## The starting design

The target is an antibiotic biosynthesis monooxygenase from Chloroflexota, possibly one domain of it, and the binder is a nanobody. Every structure and binding outcome here comes from computation rather than experiment.

Target sequence: MAVKVIMERTVSSDNQGELAELLKELRARAIRQPGYVSGETLFSVDRPGAHLVISTWESLRDWKNWEKSPERTELVGKVEALLSEPSKVTVFATTPRAIAEGV

Starting nanobody: EVQLVESGGGLVQPGGSLRLSCAASGSISNIFGMAWYRQAPGKGRELVAGITPSGSTLYADSVKGRFTISRDNAKNTLYLQMNSLRPEDTAVYYCAFIKRTPYSSGSERYWGQGTLVTVSS

A model of the two together, with the target as the first chain:
């Protein structure tokens, strides 16, 4: 069952160029993964550097396969080291039935 | 939980060298990486160097070519070799472990207490 993954990040003014390149690579890899449906990046109008990534996956399993992959782990390690604060990740099902089945 | 203890800080003249160590204990699984940060008085904490589980590294531009991050997996110890030290490298240095949170797929950082490095003539 489809899930939405919401990732909140705060990018400081330092290291913005390197961080932007890593995030582009992370997105480029994610869109080729099995079960990837769509994604968008939104930027806060009130908090400089804050942004939100919303991605949609065909299933929780597809997201978890990507989330735990060595490929993602390596890129996230570099991204998280450059962030001013840890990213926050929340996963939502599109229906209550998907939550019950995925748990 | 992860417990981190830094050591190796001290007073050194410009152009000198120091080697920092960070001993890690506790739950050391599910990491995204390990890193050194520094904080000068009146400034924010900034990344110095990081290392991923595969051993891939990244460095702040200000330390490239002078500092080398490494780890000894058998001892769960992170190192920072600092060469050609400059007065602007003066800061409290912190090691950090960047771990995957168990249930949210996010991350969290565990910090040591810090070790002071002073570079002055």
């Amino acid at each position: 069952m489809a899930v939405k993954v919401i990732m909140e990040r705060t990018v400081s003014s330092d290291n913005q160029g390197e961080l932007a390149e890593l995030l582009k690579e992370l997105r480029a890899r994610a869109i080729r993964q099995p079960g990837y449906v769509s994604g968008e990046t939104l930027f806060s109008v009130d908090r400089p550097g804050a942004h939100l990534v919303i991605s949609t996956w065909e299933s929780l399993r597809d997201w978890k396969n990507w989330e735990k992959s060595p490929e993602r782990t390596e890129l996230v390690g570099k991204v998280e080291a450059l962030l001013s604060e840890p990213s926050k990740v929340t996963v939502f099902a599109t229906t209550p039935r998907a939550i019950a089945e995925g748990v | 939980e992860v417990q981190l203890v830094e050591s190796g800080g001290g007073l050194v003249q410009p152009g000198g060298s120091l080697r920092l160590s960070c001993a890690a204990s506790g739950s050391i699984s599910n990491i995204f990486g390990m890193a050194w940060y520094r904080q000068a008085p009146g400034k924010g904490r900034e990344l110095v160097a990081g290392i991923t589980p595969s051993g891939s590294t990244l460095y702040a531009d200000s330390v490239k070519g002078r500092f080398t991050i490494s780890r000894d997996n058998a001892k769960n110890t992170l190192y920072l070799q600092m060469n050609s030290l400059r007065p602007e490298d003066t800061a409290v240095y912190y090691c950090a472990f960047i771990k995957r949170t168990p249930y949210s797929s996010g991350s969290e950082r565990y910090w040591g207490q810090g070790t002071l490095v002073t570079v002055s003539s």

Numbering is sequential along each chain, not an antibody scheme. The binder sits against a target helix and the loop and strand that follow it. CDR1 Phe32 rests on target Thr73 and Val76, while CDR2 reaches target Glu74, Lys78 and Leu82. Framework Tyr37 and Leu47 meet target Ala81, and CDR3 spans target Glu67, Glu80 and Val89. Each variant is built on the template, the best design so far.

## Variant 1

Phe32Lys + Thr52Ile replaces the ring on target Thr73 and Val76 and a CDR2 hydroxyl bonded to target Glu74. The pair is predicted to make binding far worse. No reliable pose emerges. Burying a charge and losing a hydrogen bond are both plausible costs.

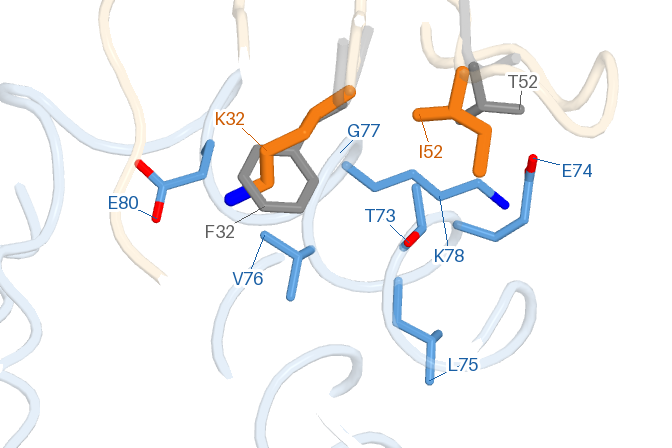
Phe32Lys + Thr52Ile laid onto the template's pose beside target Thr73, Glu74 and Val76, with old side chains gray, new ones orange and target residues blue. Only one of the repeated predictions is pictured each time, with dashes for its possible hydrogen bonds; the text follows the consensus of the predictions, so the two can differ.

## Variant 2

Pro53Val + Ile98Phe changes a CDR2 residue grazing target Thr73 and Glu74 and a CDR3 residue against target Glu80 and Ala81. The modelled result is a gain, and this becomes the template. Phe98 keeps the same partners, Val53 stays peripheral, and Phe32 trades target Thr73 for Gly77 and Glu80. A ring may cover this helix face better, though neither substitution is tested alone.

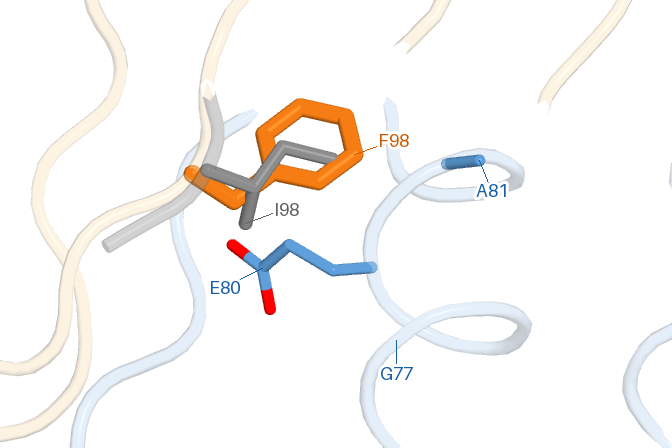
Ile98Phe beside target Gly77, Glu80 and Ala81.

## Variant 3

Phe32Tyr + Phe98Trp enlarges the rings lying on target Val76, Gly77, Glu80 and Ala81. The computed call is strongly unfavorable. Both rings keep their partners and Tyr32 adds target Thr73, but binder Ser107 loses a bond to the target Ser87 backbone. Crowding may displace CDR3.

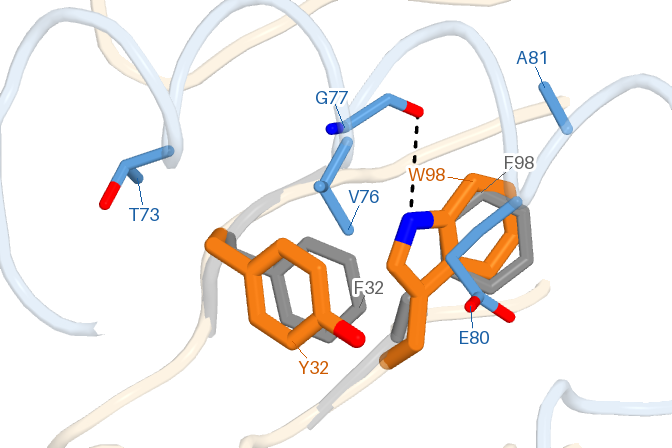
Phe32Tyr + Phe98Trp beside target Val76, Gly77, Glu80 and Ala81.

## Variant 4

Phe32Tyr + Leu58Pro + Gly106Thr alters the CDR1 ring, a CDR2 leucine on target Lys78 and Leu82, and a CDR3 glycine skimming target Ser87 to Val89. Predicted affinity falls sharply, and the complex cannot be placed with confidence. Proline may distort the binder strand, but the other changes could also contribute.

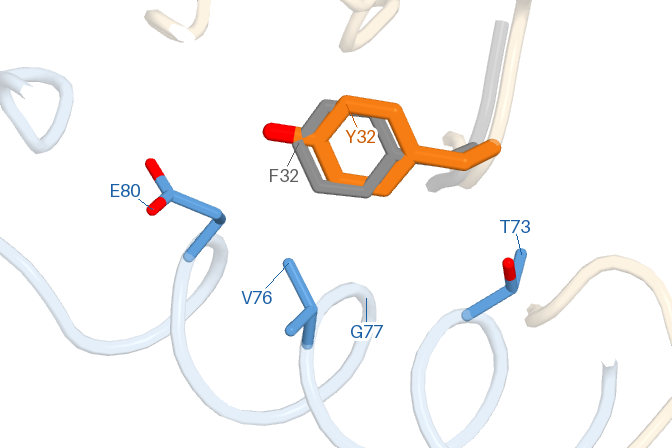
Phe32Tyr with target Thr73, Val76, Gly77 and Glu80.

## Variant 5

Ser54Gly + Tyr103Thr + Ser105Gly trims three residues. Ser54 hydrogen-bonds to target Glu74, Tyr103 has no lasting contact, and Ser105 pairs backbones with target Val89. Modelled engagement improves, and all three carry forward. Gly54 holds target Glu74 through its backbone, Thr103 stays clear, and Gly105 only brushes the target. The contacts do not explain the gain; glycine may let the loops relax.

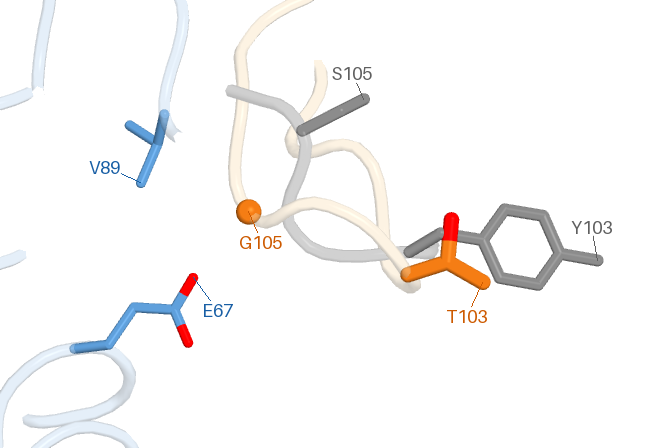
Ser105Gly + Tyr103Thr with target Glu67 and Val89.

## Variant 6

Phe32His + Val53Ile + Leu58Arg changes the ring on target Val76, Gly77 and Glu80, a valine near target Thr73, and the leucine on target Lys78 and Leu82. The binder is predicted to bind worse. His32 and Ile53 retain those neighbors, while Arg58 leaves its own for a salt bridge with target Glu18. That bridge may not repay the lost nonpolar contact.

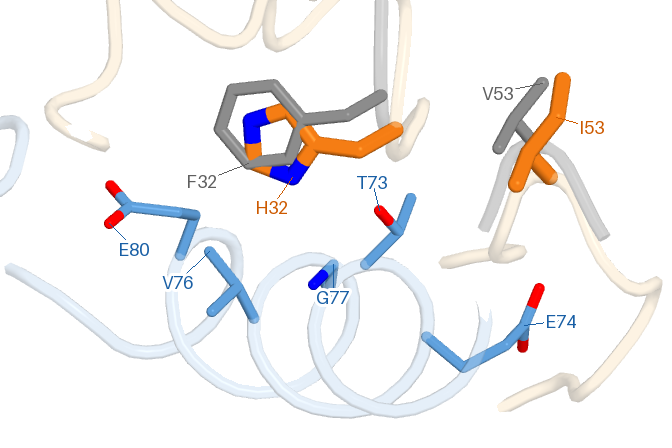
Phe32His + Val53Ile beside target Thr73, Glu74, Val76 and Gly77.

## Variant 7

Phe32Tyr + Thr52Asn + Gly106Phe alters the CDR1 ring, the threonine on target Glu74 and Gly77, and the glycine near target Ser87 and Val89. The computed result is a large loss, with no dependable pose. Every variant carrying Tyr32 has fared badly, suggesting an ill-suited hydroxyl, but it never appears alone.

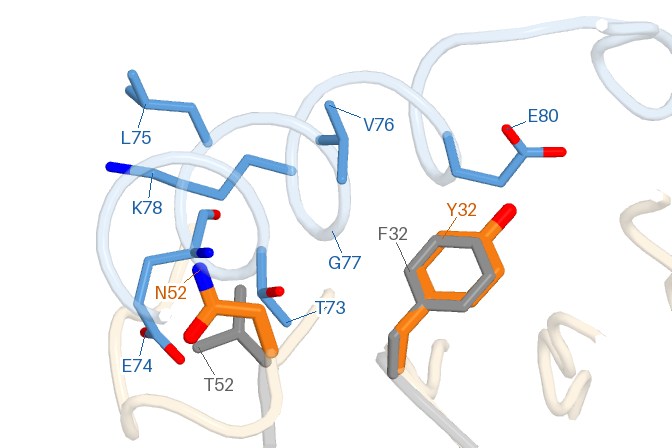
Phe32Tyr + Thr52Asn laid onto the template's pose near target Glu74, Val76 and Gly77.

## Variant 8

Phe32Ile + Gly106Ser + Ser107Thr changes the same ring and glycine, plus a CDR3 serine bonded to target Glu80 and Ser87. The predicted effect is about neutral, so the template stays. Ile32 exchanges target Glu80 for Thr73, Ser106 bonds to the target Val89 backbone, and Thr107 preserves the serine's bonds. Binder Arg109 loses its salt bridge to target Glu80, so gains and losses may cancel.

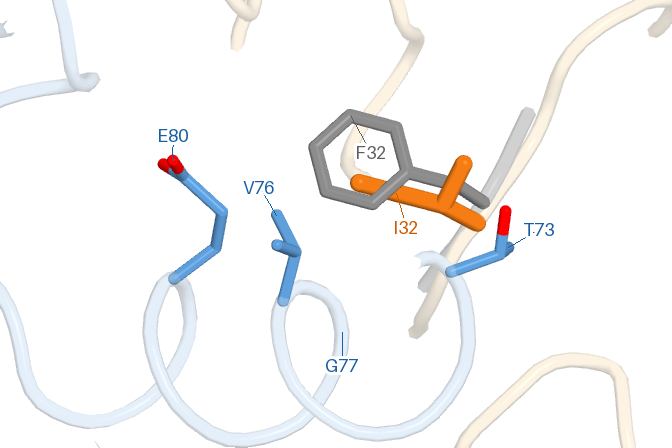
Phe32Ile beside target Thr73, Val76, Gly77 and Glu80.

## Variant 9

Phe32Leu + Ala35Gln + Gly54Pro replaces the CDR1 ring, a CDR1 alanine just reaching target Ala81, and the glycine whose backbone binds target Glu74. Expected affinity drops steeply. Leu32 makes only glancing contact, and Gln35 meets target Ala81 as binder Phe98 leaves it. Pro54 has no backbone NH to donate, and binder Thr52 also loses its bond to target Glu74, so the grip on this carboxylate probably matters.

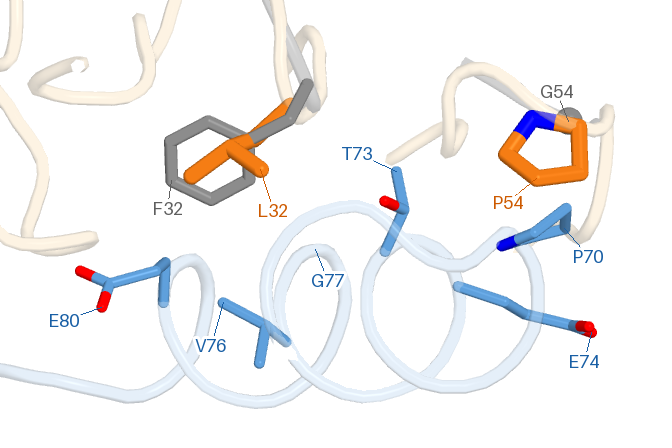
Phe32Leu + Gly54Pro beside target Thr73, Glu74, Val76 and Gly77.

## Variant 10

Pro102Glu + Ser107Thr changes a CDR3 proline at the fringe of target Lys64 and the serine bonded to target Glu80 and Ser87. Modelled engagement is comparable to the template's, and neither is kept. Glu102 forms no salt bridge with target Lys64. Thr107 retains the existing bonds and adds contact with the same residues, apparently to little benefit.

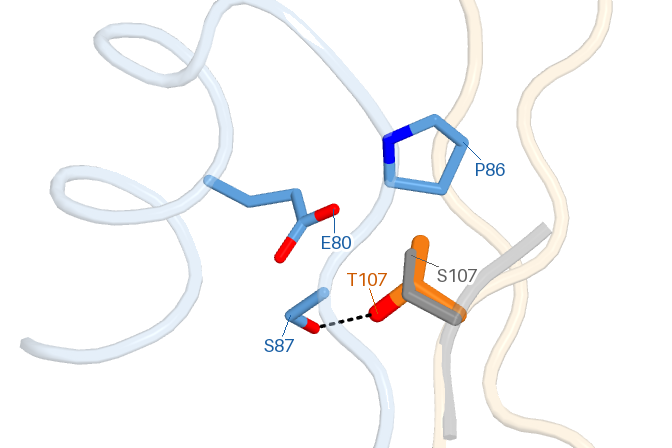
Ser107Thr beside target Glu80, Pro86 and Ser87.

## Variant 11

Gly55Lys + Ser107Trp enlarges a CDR2 glycine near target Glu74 and that same serine. The pair is predicted to make binding much worse. The pose is too uncertain to read. Tryptophan lacks the hydroxyl and may not fit where serine and threonine do, although the lost glycine could matter too.

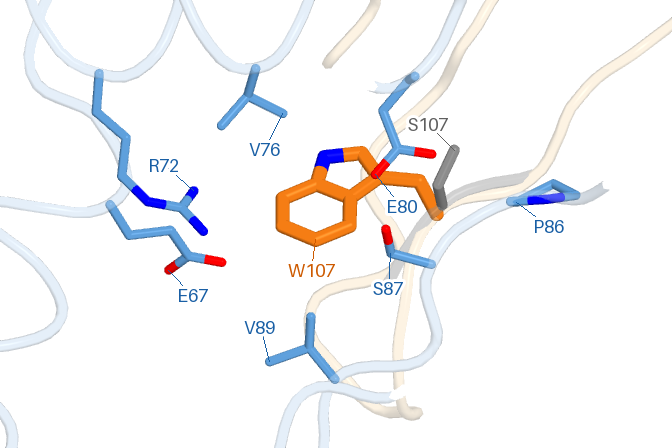
Ser107Trp with target Glu80, Pro86, Ser87 and Val89.

## Variant 12

Met34Lys + Ser104Thr + Gly106Ser changes a CDR1 residue without steady target contact and two CDR3 residues lightly touching target Val89. The computed result is a gain, making this the template. Lys34 stays off the target and Thr104 remains marginal. Ser106 lies against target Lys88 and bonds to the Val89 backbone, while binder Ser107 gains target Pro86. A firmer hold on the strand is a plausible reason, though Ser106 brought no net gain in variant 8's combination.

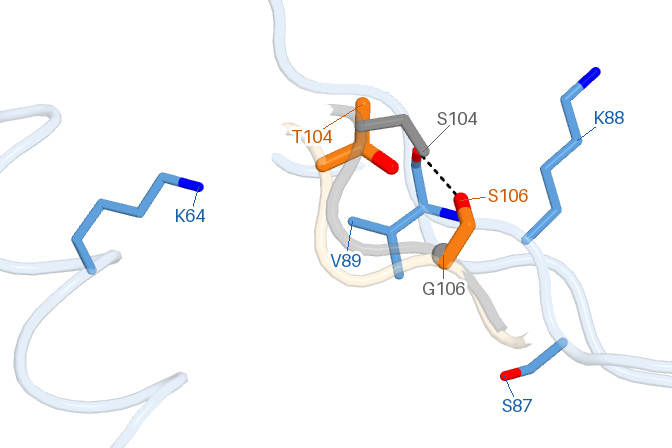
Ser104Thr + Gly106Ser beside target Lys64, Ser87, Lys88 and Val89.

## Variant 13

Phe32Ile + Ser107Thr revisits the ring on target Val76, Gly77 and Glu80 and the serine against target Glu80, Pro86 and Ser87. The predicted call is unfavorable. Ile32 covers just target Thr73 and Val76, Thr107 gives up target Pro86, and binder Arg100 loses its bond to target Thr73. Both substitutions were tolerated in variant 8, so their cost seems to depend on the surrounding residues.

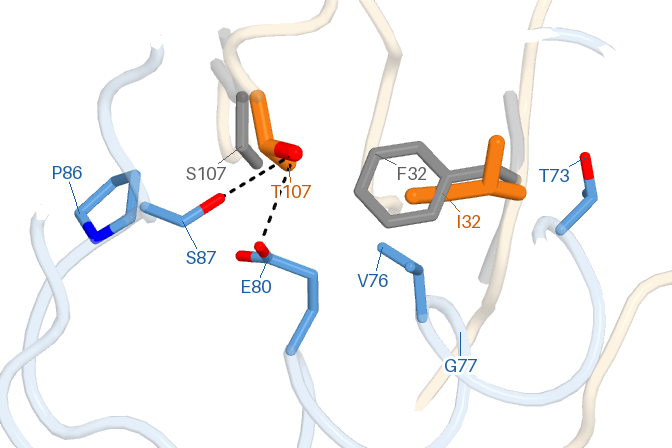
Ser107Thr + Phe32Ile with target Thr73, Val76, Glu80 and Ser87.

## Variant 14

Val53His + Arg109Tyr replaces the peripheral valine and a CDR3 arginine that salt-bridges target Glu80 and bonds to the backbones of target Glu80 and Leu83. Predicted affinity declines. His53 hardly reaches the target. Tyr109 bonds to target Glu80 and Glu85 and lies along Pro86, but a neutral ring probably suits this acidic patch less well.

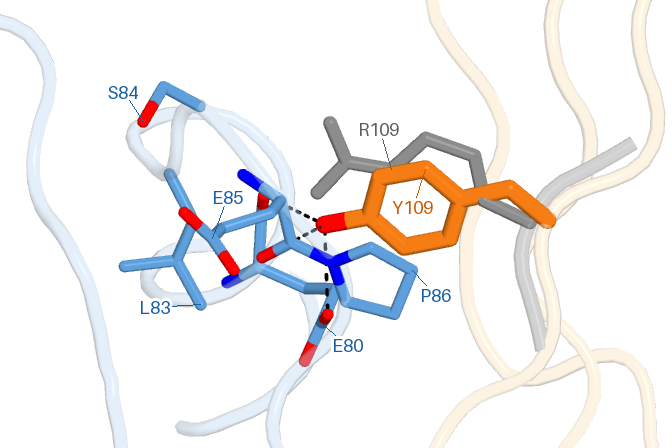
Arg109Tyr beside target Glu80, Leu83, Glu85 and Pro86.

## Variant 15

Ser56Tyr + Arg100Gly changes a CDR2 serine brushing target Glu74 and Lys78 and a CDR3 arginine bonded to target Thr73, near target Arg72. Modelled engagement is greatly reduced. The pose shifts, neither new residue holds a contact, and binder Thr52 slips from target Glu74 and Gly77. Arg100 may be an anchor despite the nearby like charge, or the tyrosine may dislodge CDR2.

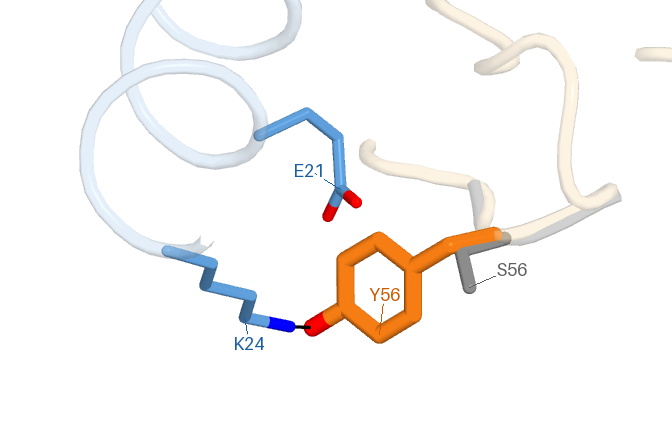
Ser56Tyr with target Glu21 and Lys24, the template binder laid onto the variant's pose.

## Variant 16

Val53Glu + Thr104Asp + Arg109Phe puts acids at two fringe positions, near target Glu74 and Glu67 respectively, and replaces the arginine bridging target Glu80. The binder is expected to bind worse. The acids stay marginal, and Phe109 rests on target Glu80, Glu85 and Pro86 without hydrogen bonds. All three make the binder more negative, a likely handicap against this glutamate-rich site.

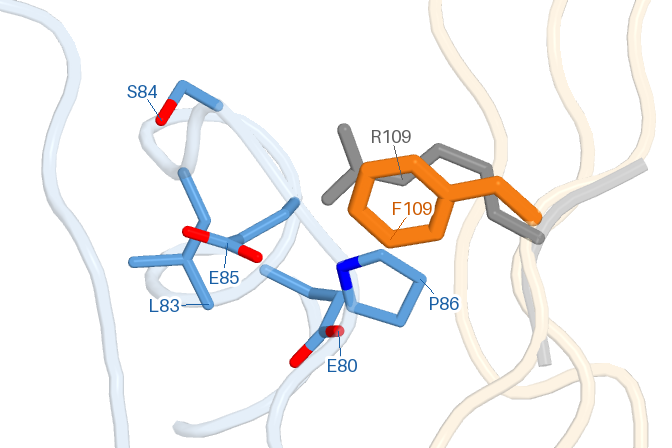
Arg109Phe beside target Glu80, Leu83, Glu85 and Pro86.

## Variant 17

Phe98Tyr + Arg100Asn + Ser107Gly alters the ring on target Glu80 and Ala81 and the side chains bonded to target Thr73 and Glu80. The computed result is a large loss. Tyr98 keeps its partners, but Asn100 has none and Gly107 retains only backbone pairing with target Ser87. Binder Arg109 also loses its salt bridge. CDR3 probably sheds too many polar anchors.

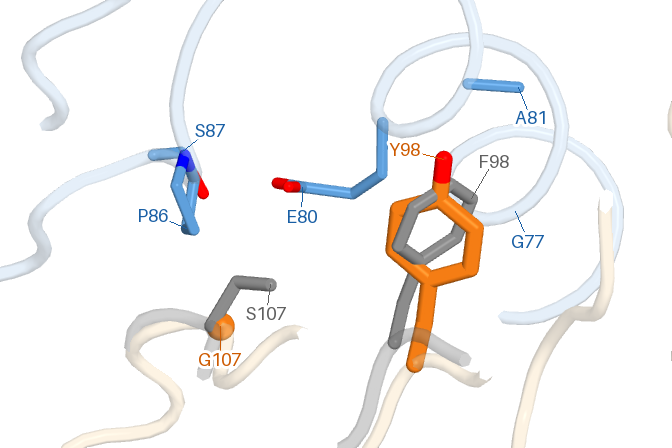
Ser107Gly + Phe98Tyr with target Glu80, Ala81, Pro86 and Ser87.

## Variant 18

Phe32Ile + Phe98Asn + Thr103Tyr replaces both rings on the target helix and a threonine whose backbone now bonds to target Lys64. The predicted call is unfavorable. Ile32 keeps only target Thr73, Asn98 only Glu80, and Tyr103 merely grazes Lys64. Thinner coverage of the helix is a likely cause.

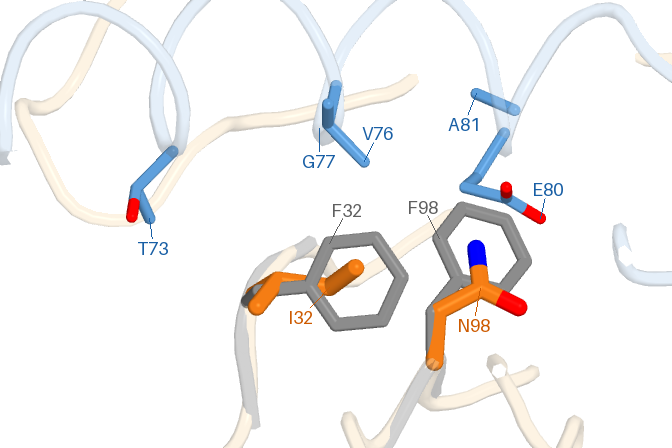
Phe32Ile + Phe98Asn beside target Thr73, Val76, Gly77, Glu80 and Ala81.

## What the target wants

The best design is variant 12, predicted to bind far better than the start, with a confidently modelled interface. It carries Met34Lys + Pro53Val + Ser54Gly + Ile98Phe + Tyr103Thr + Ser104Thr + Ser105Gly + Gly106Ser.

Final nanobody: EVQLVESGGGLVQPGGSLRLSCAASGSISNIFGKAWYRQAPGKGRELVAGITVGGSTLYADSVKGRFTISRDNAKNTLYLQMNSLRPEDTAVYYCAFFKRTPTTGSSERYWGQGTLVTVSS

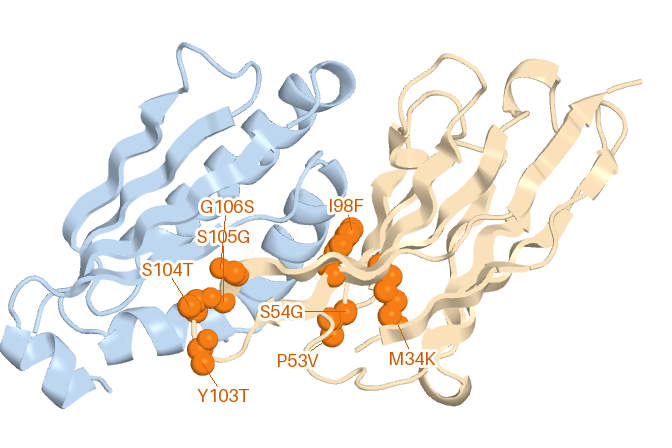
The final complex, target pale blue and binder pale orange, with side chains that differ from the start as orange spheres.

Because substitutions came in groups, preferences at single positions are inferences. The predictions favor phenylalanine at binder positions 32 and 98, covering target Val76, Gly77, Glu80 and Ala81, where the small glycine and alanine leave room for flat rings. Binder Tyr37 and Leu47 also hold target Ala81, and Leu58 supplies nonpolar contact with target Lys78 and Leu82.

Around that core, they favor hydrogen-bond donors and well-placed positive charge. Binder Thr52 and the Gly54 backbone engage target Glu74, Arg100 reaches target Thr73, and Arg109 pairs with target Glu80. Small hydroxyl side chains suit binder positions 106 and 107, along target Pro86 to Val89.

The predictions argue against larger or more polar rings at binder positions 32 and 98, proline at 54 or 58, bulky aromatics at 106 or 107, and replacing Thr52, Arg100 or Arg109. They give no reason to add acids facing this already acidic surface.